# An antibody Fv modelled against Chromobacterium FliJ

The starting design was a 223-residue antibody Fv that could not be placed reliably on its target, the flagellar protein FliJ from Chromobacterium. All structures, and all verdicts on whether an edit strengthened, weakened or maintained binding, came from computation rather than measurement.

Target sequence: MAGFTYRLEPLLGFRQSSLQLTRQALSAAEGRLDAARQNLRRAEEDVLVCEQALGVLAGNPPMYLSALSFLREQRLCCRALSKAVAEAEQDCEQAWAVLQHARMELRQVEKHKERHRLAAREREQRKVFREQDEAWLQRRRQGGA

Starting design: VH: QVQLQESGPGLVKPSETLSLTCTVSGFQNERVQFHWVRQAPGKGLEWLGVIYFNEDTEYNTPFTSRLTISVDTSKNQFSLKLSSVTAADTAVYYCARGGYFGPFHWGQGTLVTVSS VL: EIVLTQSPDFQSVTPKEKVTITCRASQSVRSKLHWYQQKPDQSPKLLIKHASQLESGIPSRFSGSGSGTDFTLTINSLEAEDAATYYCQQYKSLPYTFGQGTKLEIK

This is the structural model for those sequences.
């Protein structure tokens, strides 16, 4: 039988919803980081492929020069993508810090609810004990020793 | 450079409390986490728990009743207390510092033997 | 709790051979997995972070691959100094867990 009603249940629900939103924000930031890492890996692979192609193109000067120009552009792209990865990492760390604050706030309300739940159980147990004592005393009087 | 140094008694009697301290260079901001990990002789690695900047803790399930992790930010120290130890708690204990993405930066480890 | 299962538990390997160690997670950890090397009487040493990113100062003969539930550590051309126990570790969710370890010995 649930005899306990927690007066701040709406605040508990609000803090749970806020935590869920911060979890979603962190998940979205992690998705962007994964995408940024994939973009960098692809660009690094393109650089490798292009470097290997230069050896094959040595006998074709116009194509060799075009490959050098492309390689230089791809290396600049790798630098930009490395910076994007670092920024996405920083975004994840910030989203995680926000999530930890939301966890702390939820934990405060959970601890408050548990303290009140235990206090209500103690009051109910003392009440039951007094009722049992009174019933026992009434039986003794009626039994008339 | 992050450096961690475990300290504490190497021998603890059964049923007593194992107490260890980790001293950390550069006690950090709210993004760092402090962990304890142990390794019984000849066995694998077992994560024990973590303490966060806000001093909230999370413990591995088998240890929730026996383990306490705490921090003293004024001394750049965090501590482990494991109560009611048995021979099964004999292990090398590592403290570790982690960030959200960063892998653990490990201490050197300290052997704790639980023996009469 | 996410259980990490490594395979094999033990392998004796001739120098210069390629070694492959696998780690299977009981549920997806995406790419949140690290690989460690541990030599006797030493703390674990990070080799590979985020499933595939080689740690600074680690020889290029080490590589990592995989995502989701299946991960692989590869050592191309094993050296004598690579004799050690290798662990995968997930950091997707608490409790953080390690694989049971794979011990490599040199023939």
């Amino acid at each position: 039988m649930a005899g306990f009603t927690y007066r701040l249940e709406p605040l508990l629900g609000f803090r749970q919803s806020s935590l869920q939103l911060t979890r979603q924000a962190l998940s979205a930031a992690e998705g962007r980081l994964d995408a940024a890492r994939q973009n960098l890996r692809r660009a690094e692979e393109d650089v490798l492929v292009c470097e290997q192609a230069l050896g094959v193109l040595a006998g074709n000067p116009p194509m060799y020069l075009s490959a050098l120009s492309f390689l230089r552009e791809q290396r600049l792209c790798c630098r930009a993508l490395s910076k994007a990865v670092a920024e996405a990492e920083q975004d994840c760390e910030q989203a995680w810090a926000v999530l930890q604050h939301a966890r702390m706030e939820l934990r405060q309300v959970e601890k408050h609810k548990e303290r009140h739940r235990l206090a209500a159980r103690e009051r109910e147990q003392r009440k039951v004990f007094r009722e049992q004592d009174e019933a026992w005393l009434q039986r003794r009087r009626q039994g008339g020793a | 450079q992050v450096q961690l140094q475990e300290s504490g008694p190497g021998l603890v009697k059964p049923s007593e409390t194992l107490s260890l301290t980790c001293t950390v260079s550069g006690f950090q901001n709210e993004r760092v986490q402090f962990h304890w990990v142990r390794q019984a002789p000849g066995k694998g690695l077992e994560w024990l728990g973590v303490i966060y900047f806000n001093e909230d803790t999370e413990y591995n399930t088998p240890f929730t009743s026996r383990l306490t992790i705490s921090v003293d930010t004024s001394k750049n120290q965090f501590s482990l207390k494991l109560s009611s130890v048995t021979a099964a708690d004999t292990a090398v204990y590592y403290c570790a510092r982690g960030g959200y993405f960063g892998p653990f930066h490990w201490g050197q480890g300290t052997l704790v033997t639980v023996s009469s | 709790e996410i259980v990490l299962t490594q395979s094999p538990d033990f392998q004796s390997v001739t120098p210069k051979e390629k070694v492959t160690i696998t780690c299977r997670a009981s549920q997806s950890v995406r790419s949140k997995l690290h690989w460690y090397q541990q030599k006797p009487d030493q703390s674990p040493k990070l080799l590979i972070k985020h499933a595939s990113q080689l740690e600074s100062g680690i020889p290029s003969r080490f590589s990592g691959s995989g995502s989701g539930t299946d991960f692989t550590l590869t050592i191309n051309s094993l050296e004598a100094e690579d004799a050690a126990t290798y662990y995968c570790q997930q950091y997707k969710s608490l409790p953080y867990t390690f694989g049971q370890g794979t011990k490599l010995e040199i023939k």

Binder residues are marked HC (heavy chain) or LC (light chain) and are numbered sequentially along each chain. Each round edited the best design so far, called the reference, and was compared with it.

## The heavy-chain loops and CDR-L1

In round 1, the CDR-H3 edits HC Y100R and HC F101L were expected to reduce affinity. They replaced neighbouring aromatic rings with a cation and an aliphatic side chain. Neither design had a dependable placement, so contacts could not explain the result.

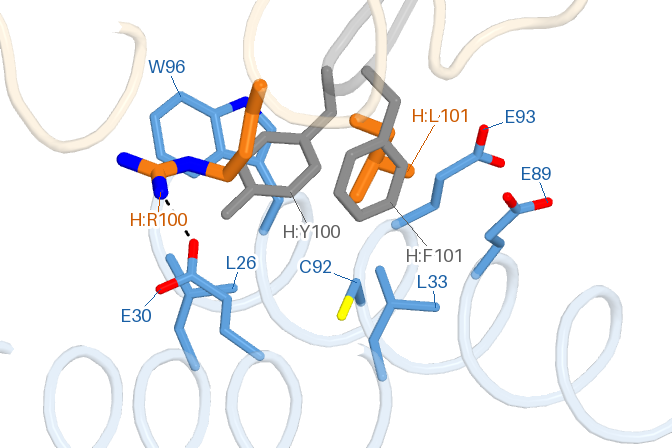
HC Y100R and HC F101L with target L26, E30, C92, E93 and W96, showing old side chains in gray, new ones in orange and target residues in blue. Only one of the repeated predictions is pictured each time, with dashes for its possible hydrogen bonds; only those that persist from model to model count as bonds in the text.

Round 2 combined HC R31W, HC Y52R and HC Y100H, and predicted affinity fell. The edits redistributed rings and positive charge across all three heavy-chain loops, but the binding position stayed uncertain.

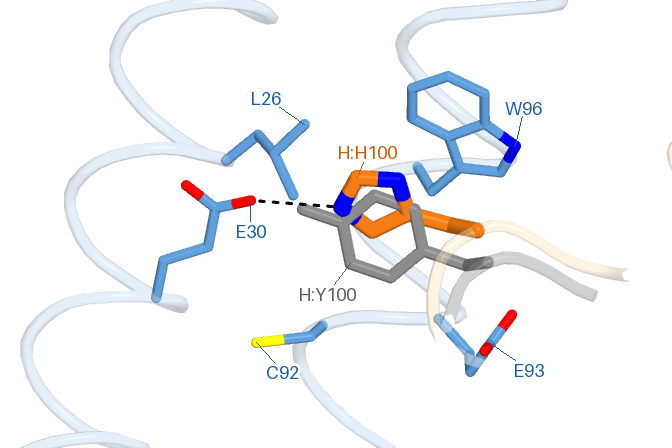
HC Y100H with target L26, E30, C92, E93 and W96.

HC Y52V and LC K32E, tried in round 3, were also expected to reduce affinity. The former removed a ring from CDR-H2 and the latter reversed a charge in CDR-L1. There were again no trustworthy contacts to interpret.

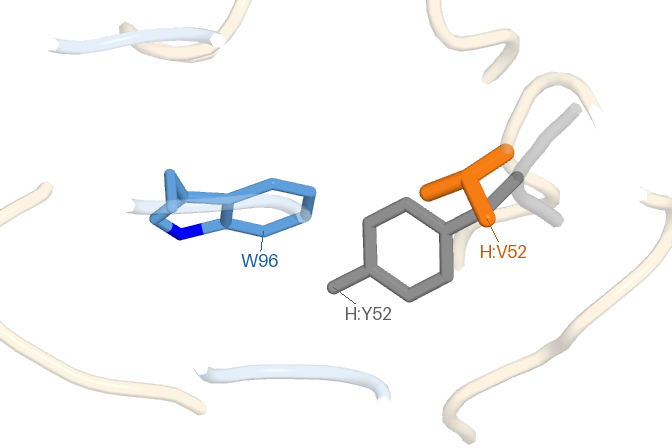
HC Y52V and target W96, with the old binder superimposed on the new pose.

For HC N54M with HC Y100L in round 4, the prediction was weaker binding. Both edits exchanged a side chain capable of hydrogen bonding for a hydrophobic one, without settling the Fv on the target.

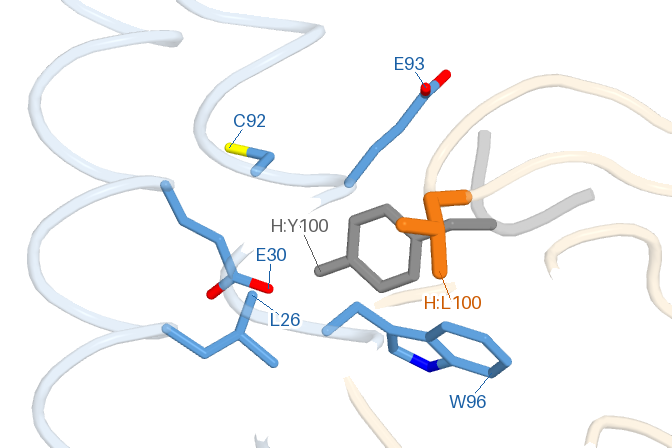
HC Y100L with target L26, E30, C92, E93 and W96.

Round 5 introduced HC N54D, HC Y100D and LC R30Y, which together were expected to reduce affinity. This more negatively charged binder also lacked a clear orientation, and the starting design remained the reference.

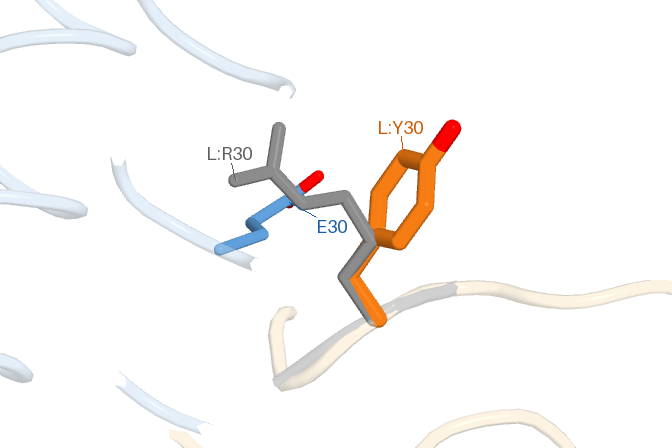
LC R30Y and target E30, with the old binder overlaid on the new pose.

## CDR-H2 and CDR-L2

In round 6, HC E58D and LC Q53T were expected to enhance affinity, and both were carried forward. The Fv now took up a defined position against the target helices. HC D58, in CDR-H2, formed salt bridges with target R103 and R107, while LC T53, in CDR-L2, made no lasting contact. Aspartate carries the charge of glutamate on a shorter, less flexible side chain, which may have suited these arginines, although neither edit was tested alone.

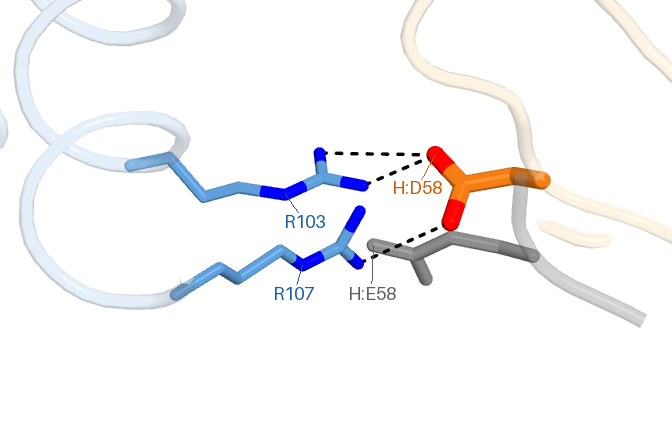
HC E58D with target R103 and R107.

## The surface around target W96 and its charged flanks

Round 7 paired HC Y100R with HC F101S, and a large reduction in affinity was expected. In the reference, HC Y100 lay against target L26, C92 and W96 and hydrogen-bonded to target E30, while HC F101 rested on target L33 and C92. The variant could no longer be placed reliably, plausibly because neither ring remained to cover this largely nonpolar patch.

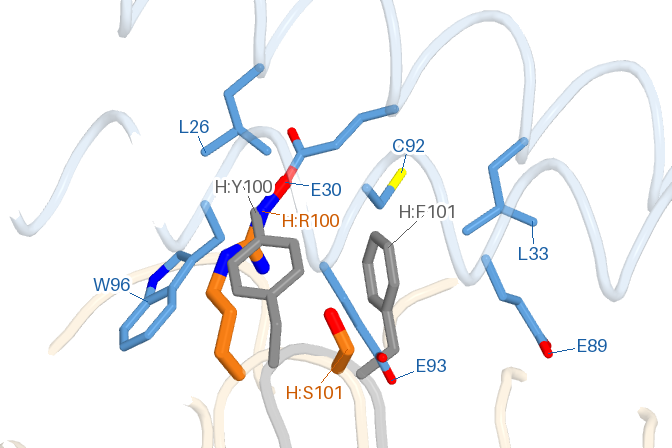
HC Y100R and HC F101S with target L26, E30, L33, C92 and W96.

HC Y52R and LC R30Y sharply lowered predicted affinity in round 8. HC Y52 had leaned on target W96 and Q100, and LC R30 had formed salt bridges with target E30 and D34. The orientation became uncertain, which could reflect lost aromatic packing, lost charge pairing or both.

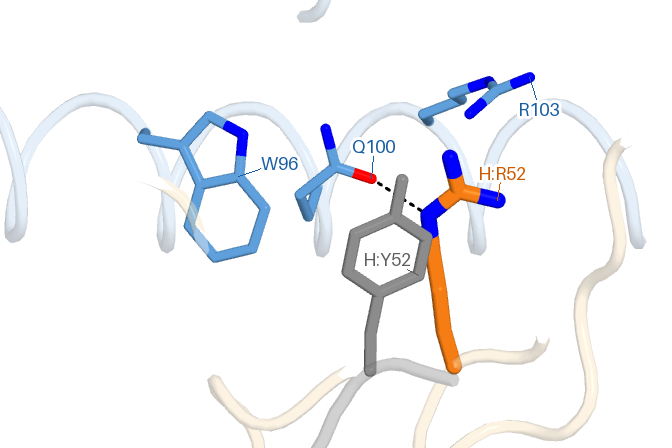
HC Y52R with target W96, Q100 and R103.

In round 9, HC Y100L and HC F101L were likewise expected to reduce affinity greatly. No dependable arrangement replaced the ring contacts with target L26, L33, C92 and W96. Leucine is nonpolar but lacks a broad, flat face, so hydrophobicity alone appeared insufficient here.

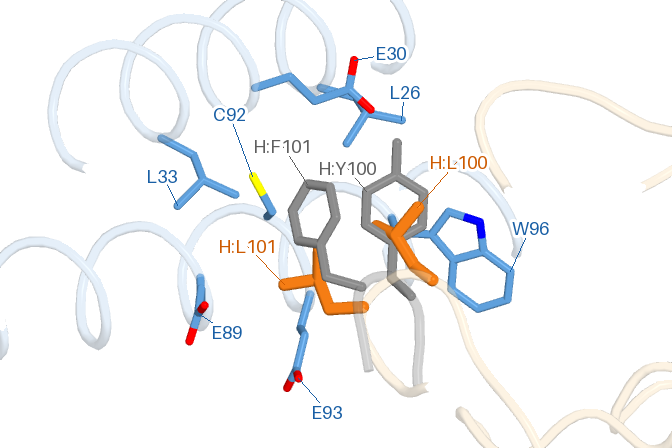
HC Y100L and HC F101L with target L26, L33, C92 and W96.

Weaker binding was predicted for round 10, made up of HC T57W and LC R30Y. HC T57 had only grazed target R103 and R107, whereas the tryptophan variant had a backbone hydrogen bond to R107. LC Y30 merely brushed target D34, giving up the salt bridges to E30 and D34. That loss may have outweighed the new bond.

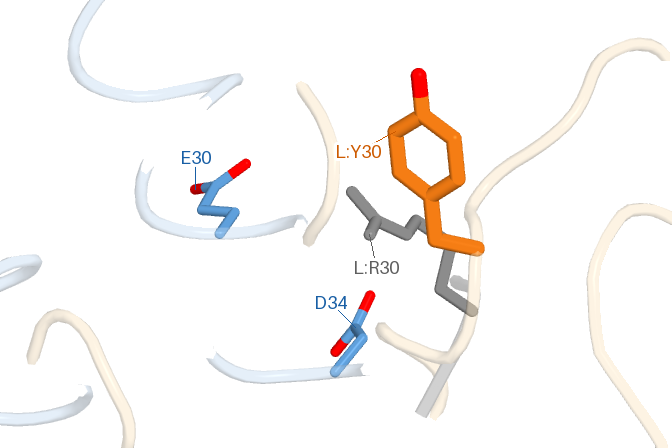
LC R30Y with target E30 and D34.

Round 11, with HC Y52S and HC D56Y, was expected to reduce affinity, leaving the round 6 design as the reference. The edits removed the ring lying on target W96 and Q100 and the carboxylate paired with target R107, and the placement became unreliable. Serine was probably too small to replace the ring, and tyrosine offered the arginine no opposite charge.

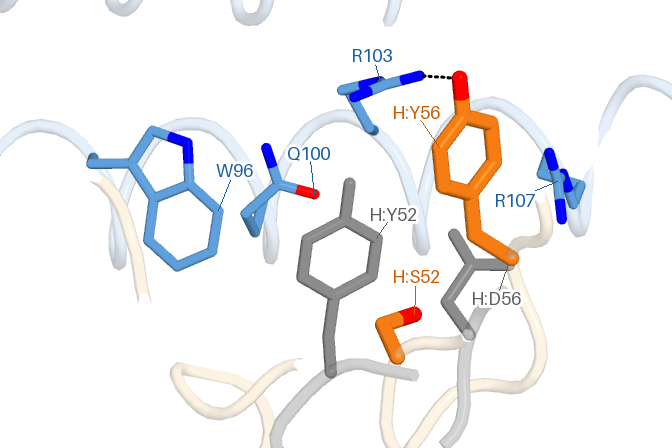
HC D56Y and HC Y52S with target W96, Q100, R103 and R107.

## The target helix from E93 to R107

In round 12, HC N54S, HC G99K and HC Y100R were expected to enhance affinity, and all three entered the reference. HC S54 kept only a faint contact with target M104, where the asparagine had packed. HC K99 lay against target E93, whereas the glycine had had no steady partner. HC R100 retained the tyrosine's contact with target W96, gave up those with L26, E30 and C92, and made a backbone hydrogen bond to E93.

Nearby, HC F101 shifted from target L33 to L26 and gained its own backbone hydrogen bond to E93. LC K32 came to rest on target E30 as LC R30 lost its salt bridge there. A closer fit of CDR-H3 around target E93 may explain the gain, but no single edit could be credited. HC Y100R had fared poorly in rounds 1 and 7, so its value may depend on keeping HC F101 or on its new companion edits.

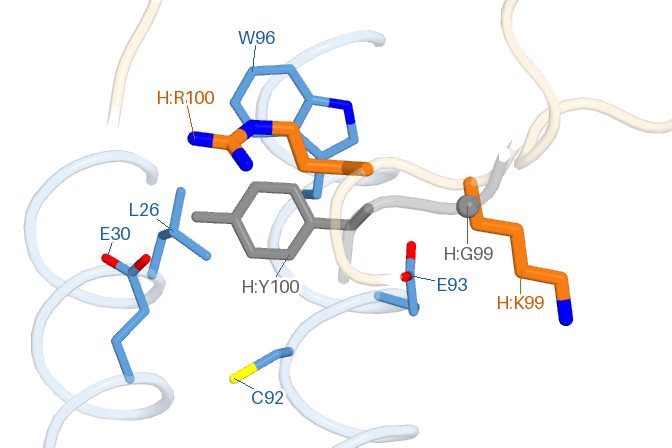
HC Y100R and HC G99K with target L26, E30, C92, E93 and W96.

HC D56Q and HC K99H followed in round 13 and were expected to reduce affinity substantially. HC D56 had by then formed salt bridges with both target R103 and R107, whereas neutral glutamine only skimmed target Q100, M104 and R107. HC H99 scarcely reached target E93. The backbone hydrogen bonds from HC R100 and HC F101 to E93 disappeared, as did the bond from HC R31 to target Q94. New hydrogen bonds between LC R30 and target S27 apparently did not compensate. Either edit could have driven the decline.

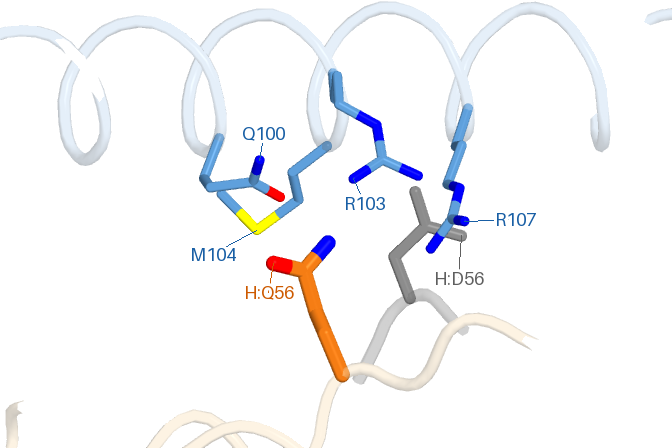
HC D56Q with target Q100, R103, M104 and R107.

## The target helix from E30 to R41

Round 14 brought LC K32Y and LC S52T, which raised predicted affinity and were both kept. LC K32 had rested on target E30 and formed a salt bridge with D34. The tyrosine gave up that bridge but both packed against E30 and hydrogen-bonded to it. LC T52, with its extra methyl group, settled against target R41, which the serine had hardly reached. LC S31 gained a hydrogen bond to target R37, while HC Y52 lost contact with target Q100 and LC R30 lost its salt bridge to target D34. Better packing and hydrogen bonding may together have outweighed the lost ion pairs.

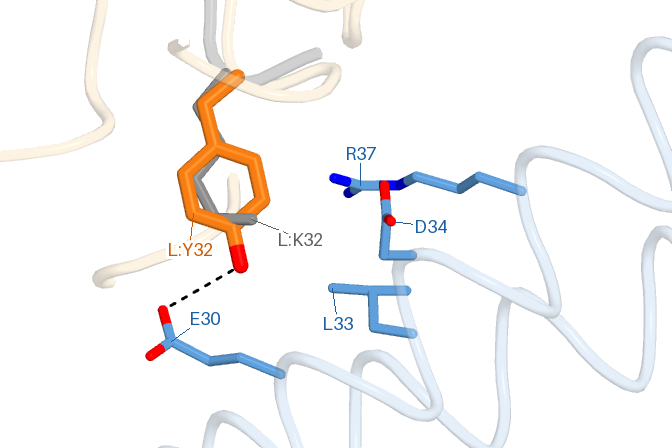
LC K32Y with target E30, L33, D34 and R37.

## The whole interface

The round 14 design was the best overall, carrying HC N54S, HC E58D, HC G99K, HC Y100R, LC K32Y, LC S52T and LC Q53T. It was expected to bind far better than the starting design, although confidence in its modelled interface was only moderate.

Final design: VH: QVQLQESGPGLVKPSETLSLTCTVSGFQNERVQFHWVRQAPGKGLEWLGVIYFSEDTDYNTPFTSRLTISVDTSKNQFSLKLSSVTAADTAVYYCARGKRFGPFHWGQGTLVTVSS VL: EIVLTQSPDFQSVTPKEKVTITCRASQSVRSYLHWYQQKPDQSPKLLIKHATTLESGIPSRFSGSGSGTDFTLTINSLEAEDAATYYCQQYKSLPYTFGQGTKLEIK

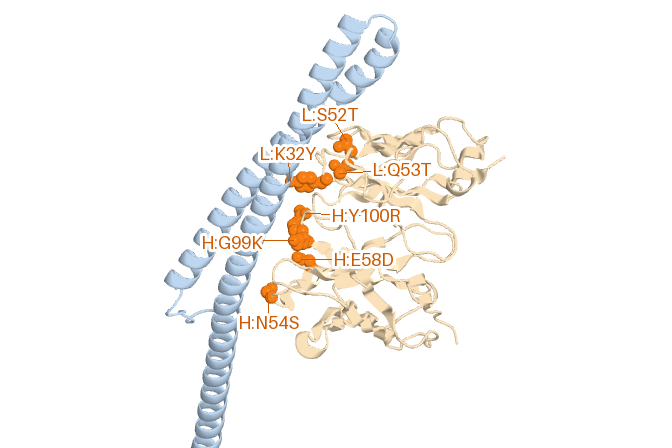
The whole final complex, with the target in pale blue, the binder in pale orange and side chains that differ from the start as orange spheres.

At the centre of the site, the predictions favored an aromatic HC F101 against target L26, E30, C92 and E93, with HC Q33, HC Y52 and HC R100 gathered on target W96. Long, basic side chains at HC 99 and HC 100 suited a loop held to target E93 by backbone hydrogen bonds, while HC R31 bonded to target Q94.

On one flank, they favored short acidic side chains at HC 56 and HC 58, facing the basic patch of target R103 and R107. On the other, they favored polar residues that could pack or hydrogen-bond: LC Y32 at target E30, LC T52 at target R41, and LC S31, LC H50 and LC Y91 around target R37.

The predictions argued against replacing the rings of HC F101 or HC Y52, neutralizing HC D56, or putting tyrosine at LC 30. Because every round combined edits, these preferences remain inferences from groups of changes.